Reading mutations in a minibinder against a DUF4269 domain-containing protein

The binder covers a surface made of a run of strand, nearby loops and a piece of helix on a DUF4269 domain-containing protein from Acanthopleuribacteraceae. The binder itself is a three-helix miniprotein of 75 residues. All the structures and binding outcomes here come from computation, and none has been measured.

Target sequence: MNRDWRDITHLMSGTDRQRAVYQVIRDLDVFYRLKHYSPLLVGTYPIDLDIEDSDIDIICHAENLIEFDREITAAYARYQGFLSAPKIDGDLPSLTVDFTYKGMQVQIFAQQIPVEHQIAFRHMVIEDRLLHLAGFDARKAIRALKRRGLKTEPAFARYLEMEGDPYRELLALCRLSDEELLDRLPILRNPKTSYPDDKPVSTMDWDDFLE

Starting binder: MSLLEEAIEQDKKIIKYFSKSASEVIVEDFIFFATKHLENFRKLSKSKKDIKKFEKLFAKRFDKMLKYLEEKLKQ

Predicted structure:
């Protein structure tokens, strides 16, 4: 896929929520204020898989996290719930920034690697490829799983009947061609339309499955 | 994990990461990560008892790590 992931103008013609997200990004002036950090909207809005309470996720590439924290704090500390949290995950330092704007949760995440190498980007791209291959009915089914409480990657794994850790297994698919994906995941050739209605998930299974 | 247990685990990860290298930049980065983590735990915890417990553990580890990094920079 040769999609320009920086182009989010399709949100302007989407659902009420997608249009509101587009306006929030413009109000916060994200792409200008963070221009030196390769800001990118990721997650479910760019791939039309958002649900009613989906967060706004933005990733950045920042080599100097102290300077990034200073800039992000100057720009956004006035908003409700603002928190800037540097963390170490494995061998990668990161900074997670959270706040609320106009009732929407915004998360900005920075690492010292290019945004195209970050896990959130890789998940989004493979998820978009799978939705393209599986079609509209698959999108509806995955949304239904998410509305029942599954996170995005577990919902894909459930729909595609994938075994193992959904987050790791989806990343493993990134290097496969579309033909290889169709061969590996037979459900893509014969998509289900109403998976959650046919196999309801218990509340106890939700806790286990969400982990 | 409780909020306190998560905070202790993250503090250990910070120390482990920065123990691999020493430079003037690494010292500033360590201070940023460690002190911001403490500040955030103070903001998020509703337990004064947990805050005092974490502060005690943090102070010992932070002081030891700073001395370690400063000694490596003299080399």
């Amino acid at each position: 896929m040769n999609r320009d992931w920086r182009d989010i103008t399709h949100l302007m013609s989407g659902t009420d929520r997608q249009r509101a997200v587009y306006q929030v990004i413009r109000d916060l002036d994200v792409f200008y204020r963070l221009k030196h950090y390769s800001p990118l909207l990721v997650g479910t809005y760019p791939i039309d898989l958002d649900i009613e309470d989906s967060d706004i996720d933005i990733i950045c590439h920042a080599e100097n996290l102290i300077e990034f924290d200073r800039e992000i704090t100057a720009a956004y500390a006035r908003y409700q719930g603002f928190l800037s949290a540097p963390k170490i995950d494995g061998d990668l330092p990161s900074l997670t920034v959270d706040f609320t704007y106009k009732g929407m949760q915004v998360q900005i995440f920075a690492q010292q690697i290019p945004v195209e190498h970050q896990i959130a980007f890789r998940h989004m791209v493979i998820e978009d490829r799978l939705l393209h291959l599986a079609g509209f009915d698959a999108r509806k089914a995955i949304r239904a799983l998410k509305r029942r409480g599954l996170k995005t990657e577990p919902a894909f794994a459930r729909y595609l009947e994938m075994e193992g850790d959904p987050y790791r297994e989806l990343l493993a698919l990134c290097r496969l061609s579309d033909e290889e994906l169709l061969d590996r995941l037979p459900i893509l050739r014969n998509p289900k339309t109403s998976y959650p209605d046919d196999k309801p998930v218990s509340t106890m299974d939700w806790d286990d499955f969400l982990e | 994990m409780s909020l306190l247990e998560e905070a202790i685990e993250q503090d250990k990860k910070i120390i482990k990461y920065f123990s691999k290298s020493a430079s003037e930049v690494i010292v500033e980065d360590f201070i940023f990560f460690a002190t911001k983590h403490l500040e955030n735990f103070r903001k998020l915890s509703k337990s004064k008892k947990d805050i005092k417990k974490f502060e005690k553990l943090f102070a010992k580890r932070f002081d030891k790590m700073l001395k370690y990094l400063e000694e490596k920079l003299k080399q």

The target contributes L83 to I88 and P93 to L95 from strands, D91 and Q112 from loops, and L65, I66 and D69 from helix. The binder meets them with Q10, Y17 and K20 on helix 1 and F32, F33, K36, N40 and L44 on helix 2. Every mutation is in the binder, and each mutant is built from and compared with the baseline, the best design so far.

At first look, L57I seems neutral for predicted binding. Neither side chain keeps a contact with the target from this helix 3 position. Binder Q10 loses its hydrogen bond to the backbone of target I88, and binder F33 leaves target L65, at no evident cost. The starting design remains the baseline.

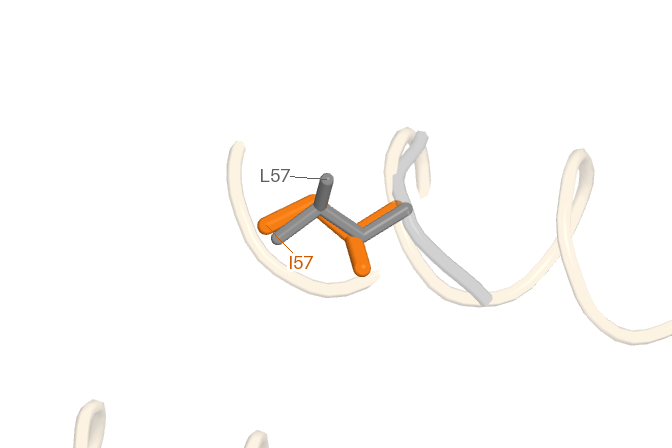
L57I is shown with the old side chain gray and the new one orange, and no target residue (blue in other close-ups) is near enough to draw. Each close-up shows one of several predicted models, with close polar atoms joined by dashes; a bond that most other predictions lack is treated as absent in the text.

Against the baseline, Y17Q is predicted to make a poorer binder. The tyrosine on helix 1 lies against target I88, D91 and P93. Glutamine keeps I88 and forms a hydrogen bond to the backbone of D91, but gives up P93, and binder Q10, F32 and F33 also lose contacts. The new bond apparently cannot replace the broad face of a ring.

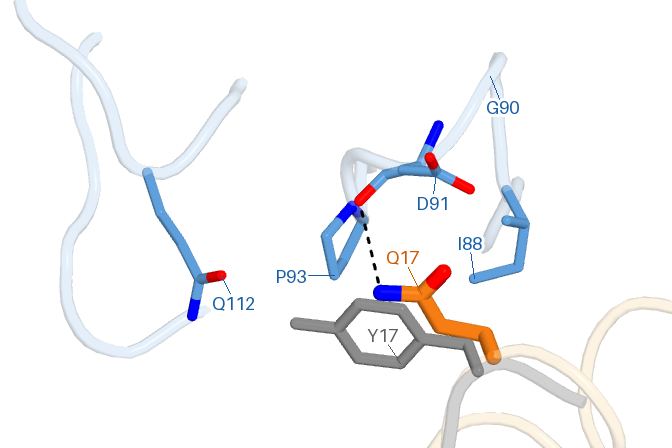
Y17Q is shown with target I88, G90, D91, P93 and Q112.

Under F33Y, the interface is expected to become much weaker. F33 on helix 2 nestles among target L65, P86, K87, I88 and P93. Tyrosine keeps all but L65, and the hydrogen bond from binder Q10 disappears. The only addition is a hydroxyl, which suggests that this largely nonpolar site has no room or no polar partner for it.

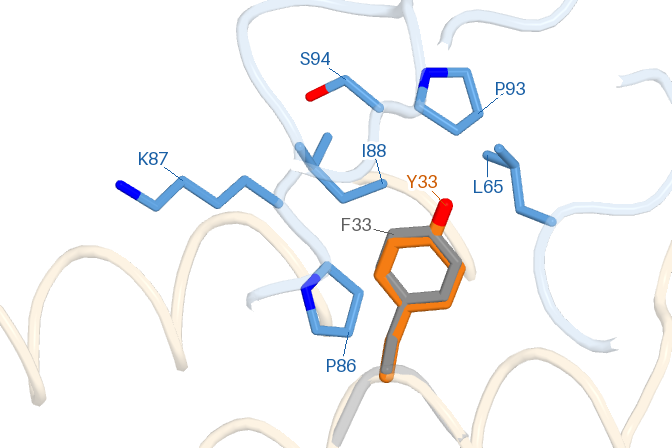
F33Y is shown among target L65, P86, K87, I88, P93 and S94.

Following I14F, the modelled complex binds about as well as before. Isoleucine on helix 1 only grazes target I88, whereas phenylalanine rests on P86, K87 and I88. Binder K13 also reaches target I88, while binder F33 loses target K87. Added contact does not necessarily bring a gain, and the mutation is not kept.

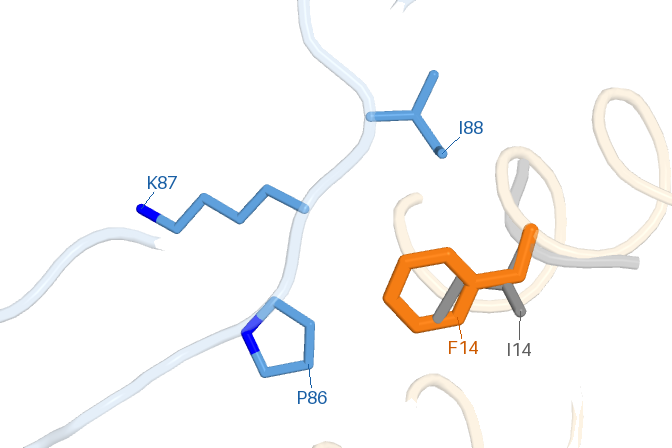
I14F is shown beside target P86, K87 and I88.

After F32L, the predicted affinity is far lower. From helix 2, the phenylalanine bridges the target's helix, at I66 and D69, and its strands, at P86 and L95. Leucine holds only I66, which binder D29 now touches too. Being nonpolar seems insufficient here without the reach of the ring.

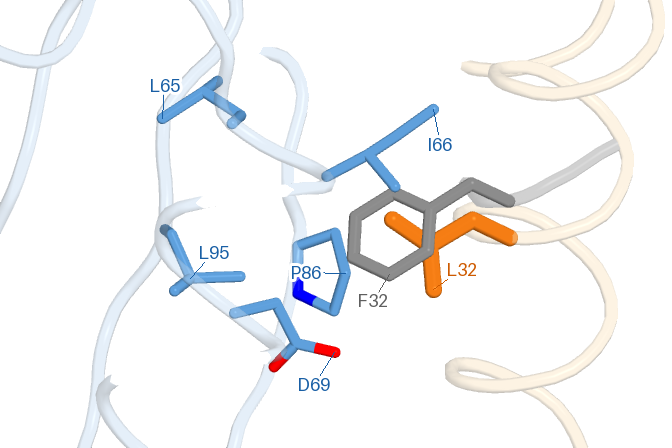
F32L is shown with target L65, I66, D69, P86 and L95.

Y17S seems to hurt predicted binding badly. Serine still touches target I88 but loses the tyrosine's contacts with D91 and P93. Binder Q10 also lets go of target K87 and I88, and binder F32 of target P86, so the large side chain may help seat the rest of the interface.

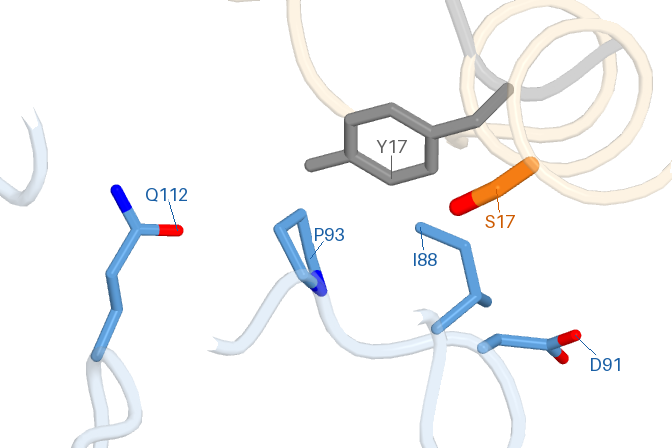
Y17S is shown with target I88, D91, P93 and Q112.

Compared with the baseline, Y17K is predicted to give a much poorer binder. Lysine might look like a partner for target D91, but the mutant cannot be placed reliably on the target, so its contacts are unknown. A flexible, charged chain is probably a poor substitute for a ring lying over target I88 and P93.

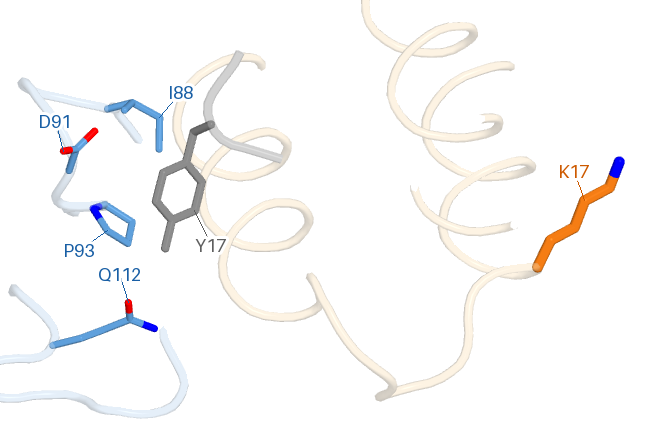
Y17K is laid onto the baseline's pose, with target I88, D91, P93 and Q112.

With F33E, the computed interface becomes far weaker. No dependable binding arrangement emerges. The phenylalanine sits against nonpolar target residues such as L65, P86 and I88, and a carboxylate there would presumably have to shed water for little in return.

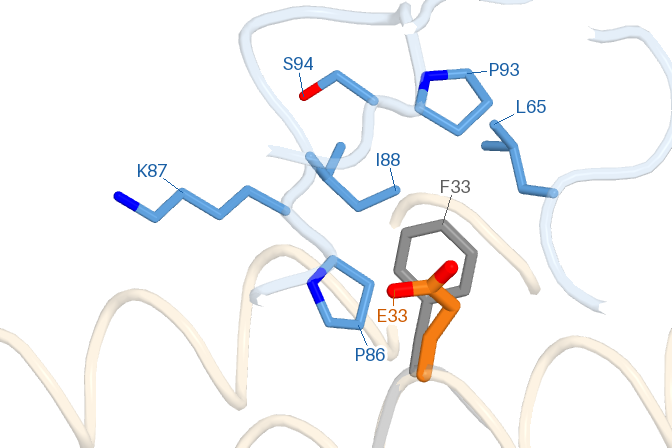
F33E is overlaid on the baseline's pose, among target L65, P86, K87, I88, P93 and S94.

Following F33D, the complex shows severely impaired binding in the prediction. The binder's placement is again uncertain, and aspartate brings the same charge as glutamate on a shorter chain. Together, the tyrosine and acidic mutants suggest that the site between target L65 and P93 tolerates polar groups poorly.

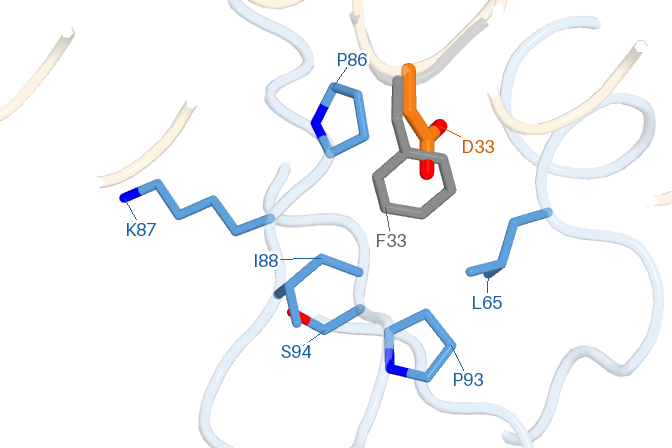
F33D is set onto the baseline's pose, among target L65, P86, K87, I88, P93 and S94.

After D29L, the predicted affinity for the target is higher. Aspartate on helix 2 hardly reaches target I66, while leucine settles against it. The likely benefit is that a nonpolar target side chain now has a nonpolar neighbour in place of a charge. D29L is carried forward into the baseline.

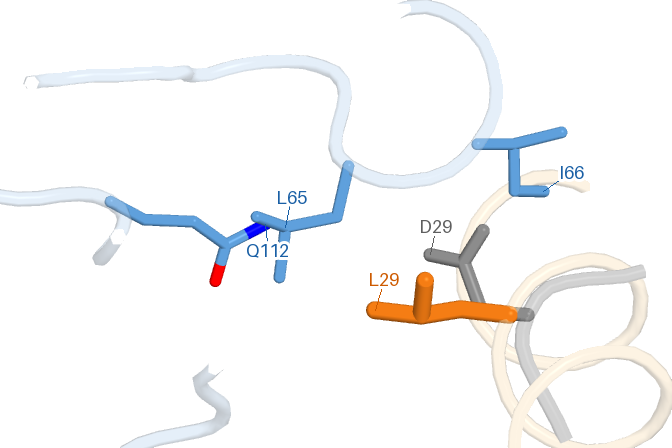
D29L is shown with target L65, I66 and Q112.

K72L appears to make little difference to predicted binding. Neither lysine nor leucine has a lasting target contact from this position on helix 3, so the added nonpolar surface has no target partner. The baseline keeps its lysine.

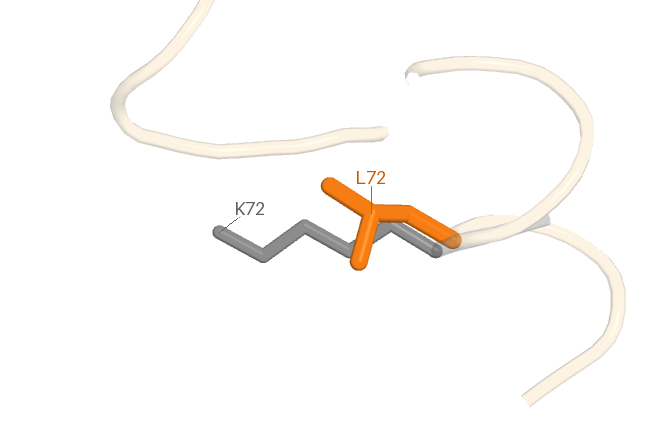
K72L is shown with no target residue close enough to draw.

Against the baseline, Y17E is predicted to leave the binder much poorer. Of the tyrosine's packing, glutamate retains only that on target I88, and it puts a negative charge near target D91. Binder Q10 loses its hydrogen bond, and binder L29 and F32 part from target I66 and P86 respectively. Repulsion probably adds to the loss of the ring, a loss shared by all these replacements of Y17.

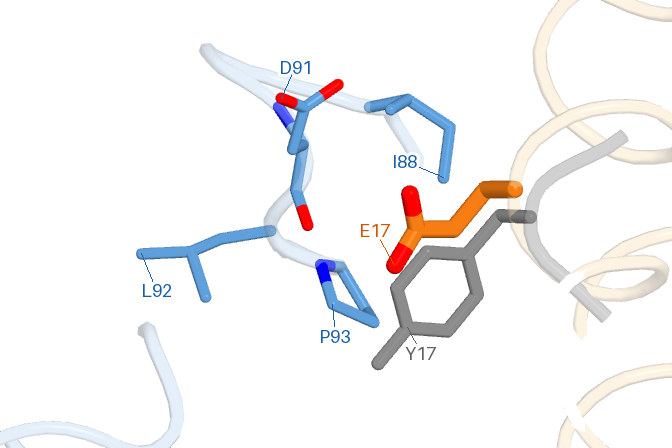
Y17E is shown with target I88, D91, L92 and P93.

Under F32A, the interface is expected to weaken. Alanine touches target I66 but lacks the ring's contacts with D69, P86 and L95, and binder F33 slips off target K87. As with leucine, the missing bridge from helix to strand is the likely cause. The two mutants have different baselines, so the milder loss here does not show that alanine fits better.

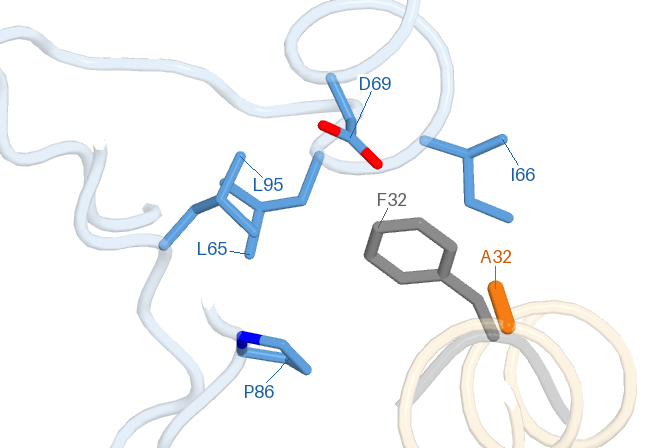
F32A is shown with target L65, I66, D69, P86 and L95.

Following K20L, modelled binding is greatly impaired. The lysine on helix 1 forms a salt bridge with target D91, which leucine cannot do, and the mutant has no well-defined position on the target. A positive charge seems to suit this acidic loop better than a hydrocarbon does.

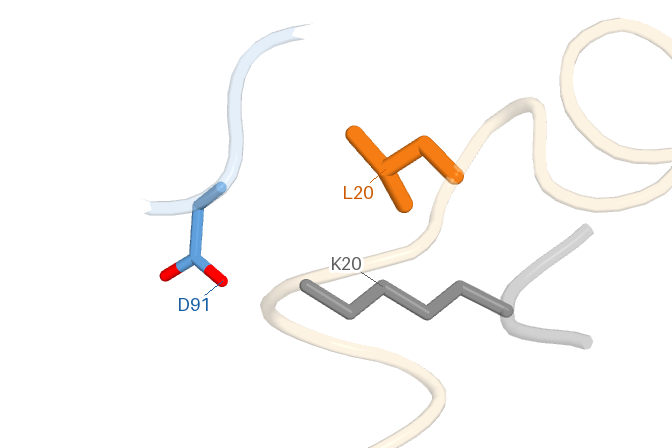
K20L is laid onto the baseline's pose, beside target D91.

After V25E, the computed affinity is higher. Neither valine nor glutamate stays in touch with the target from this helix 2 position, so the contacts do not explain the gain. Glutamate is generally more at home in a helix than valine, which may play a part. V25E joins D29L in the baseline.

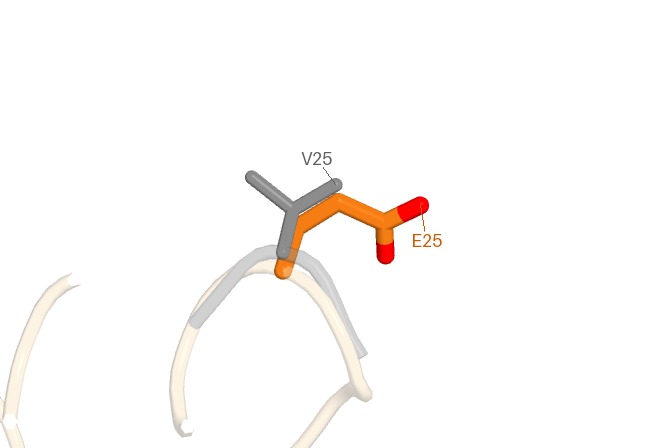
V25E is shown with no target residue in drawing range.

Q10Y seems to hurt predicted binding. Glutamine on helix 1 leans on target K87 and forms a hydrogen bond to the backbone of I88. Tyrosine loses that packing but bonds to the backbone of target P86, K87 and I88. Binder Y17 gains a hydrogen bond and binder K20 a salt bridge, both with target D91, and binder L29 reaches target P93. These apparent gains leave the result unexplained, and the glutamine stays.

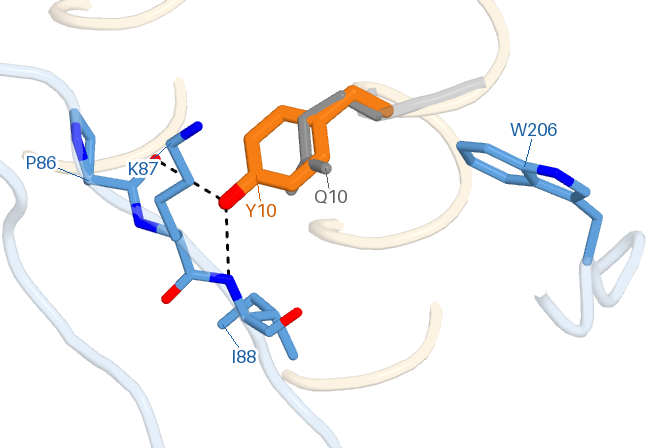
Q10Y is shown with the old binder laid onto the new pose, near target P86, K87, I88 and W206.

Relative to the baseline, K53E is predicted to leave binding about unchanged. The charge reversal falls on helix 3, where neither side chain steadily engages the target, and it is not kept.

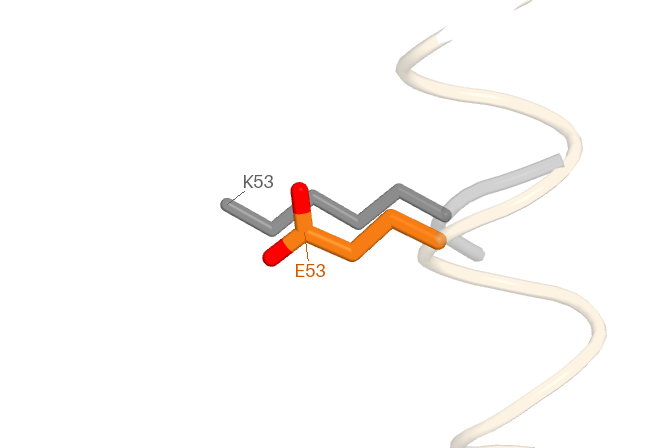
K53E is shown with no target residue near enough to appear.

The best design overall is D29L+V25E. It is predicted to bind far better than the starting design, and its interface is modelled with confidence.

Final binder: MSLLEEAIEQDKKIIKYFSKSASEEIVELFIFFATKHLENFRKLSKSKKDIKKFEKLFAKRFDKMLKYLEEKLKQ

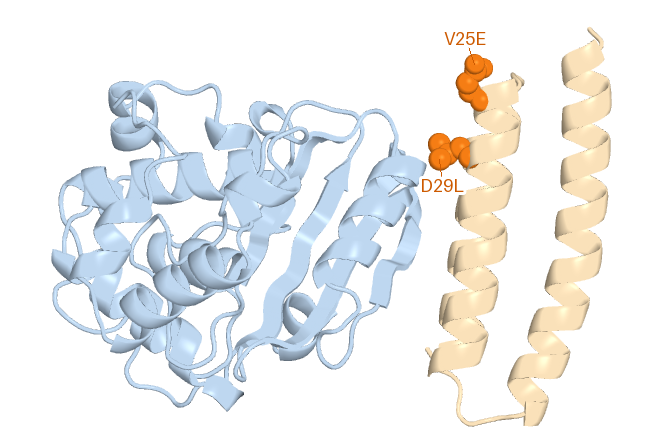
The whole final complex is shown with the target pale blue, the binder pale orange and the side chains changed by D29L+V25E as orange spheres.

For this target, the predictions favor an interface built on aromatic binder residues. Y17 covers target I88, D91 and P93, F32 spans from target I66 and D69 to P86 and L95, and F33 sits among target L65, P86, K87, I88 and P93. Around these, they favor leucine at binder position 29 against target I66, glutamate at position 25 despite its lack of steady contact, and glutamine at position 10 along the target's strand. Lysine is preferred to leucine at position 20, although its salt bridge with target D91 is not a steady feature of the final model. Binder K36 pairs with target D69, and binder N40 and L44 rest on target L83, but these positions are untested.

The predictions argue against smaller or charged side chains at binder position 17, smaller ones at 32, a hydroxyl or an acid at 33, and tyrosine at 10. They offer no clear reward for a ring at position 14 or for the changes tried on helix 3.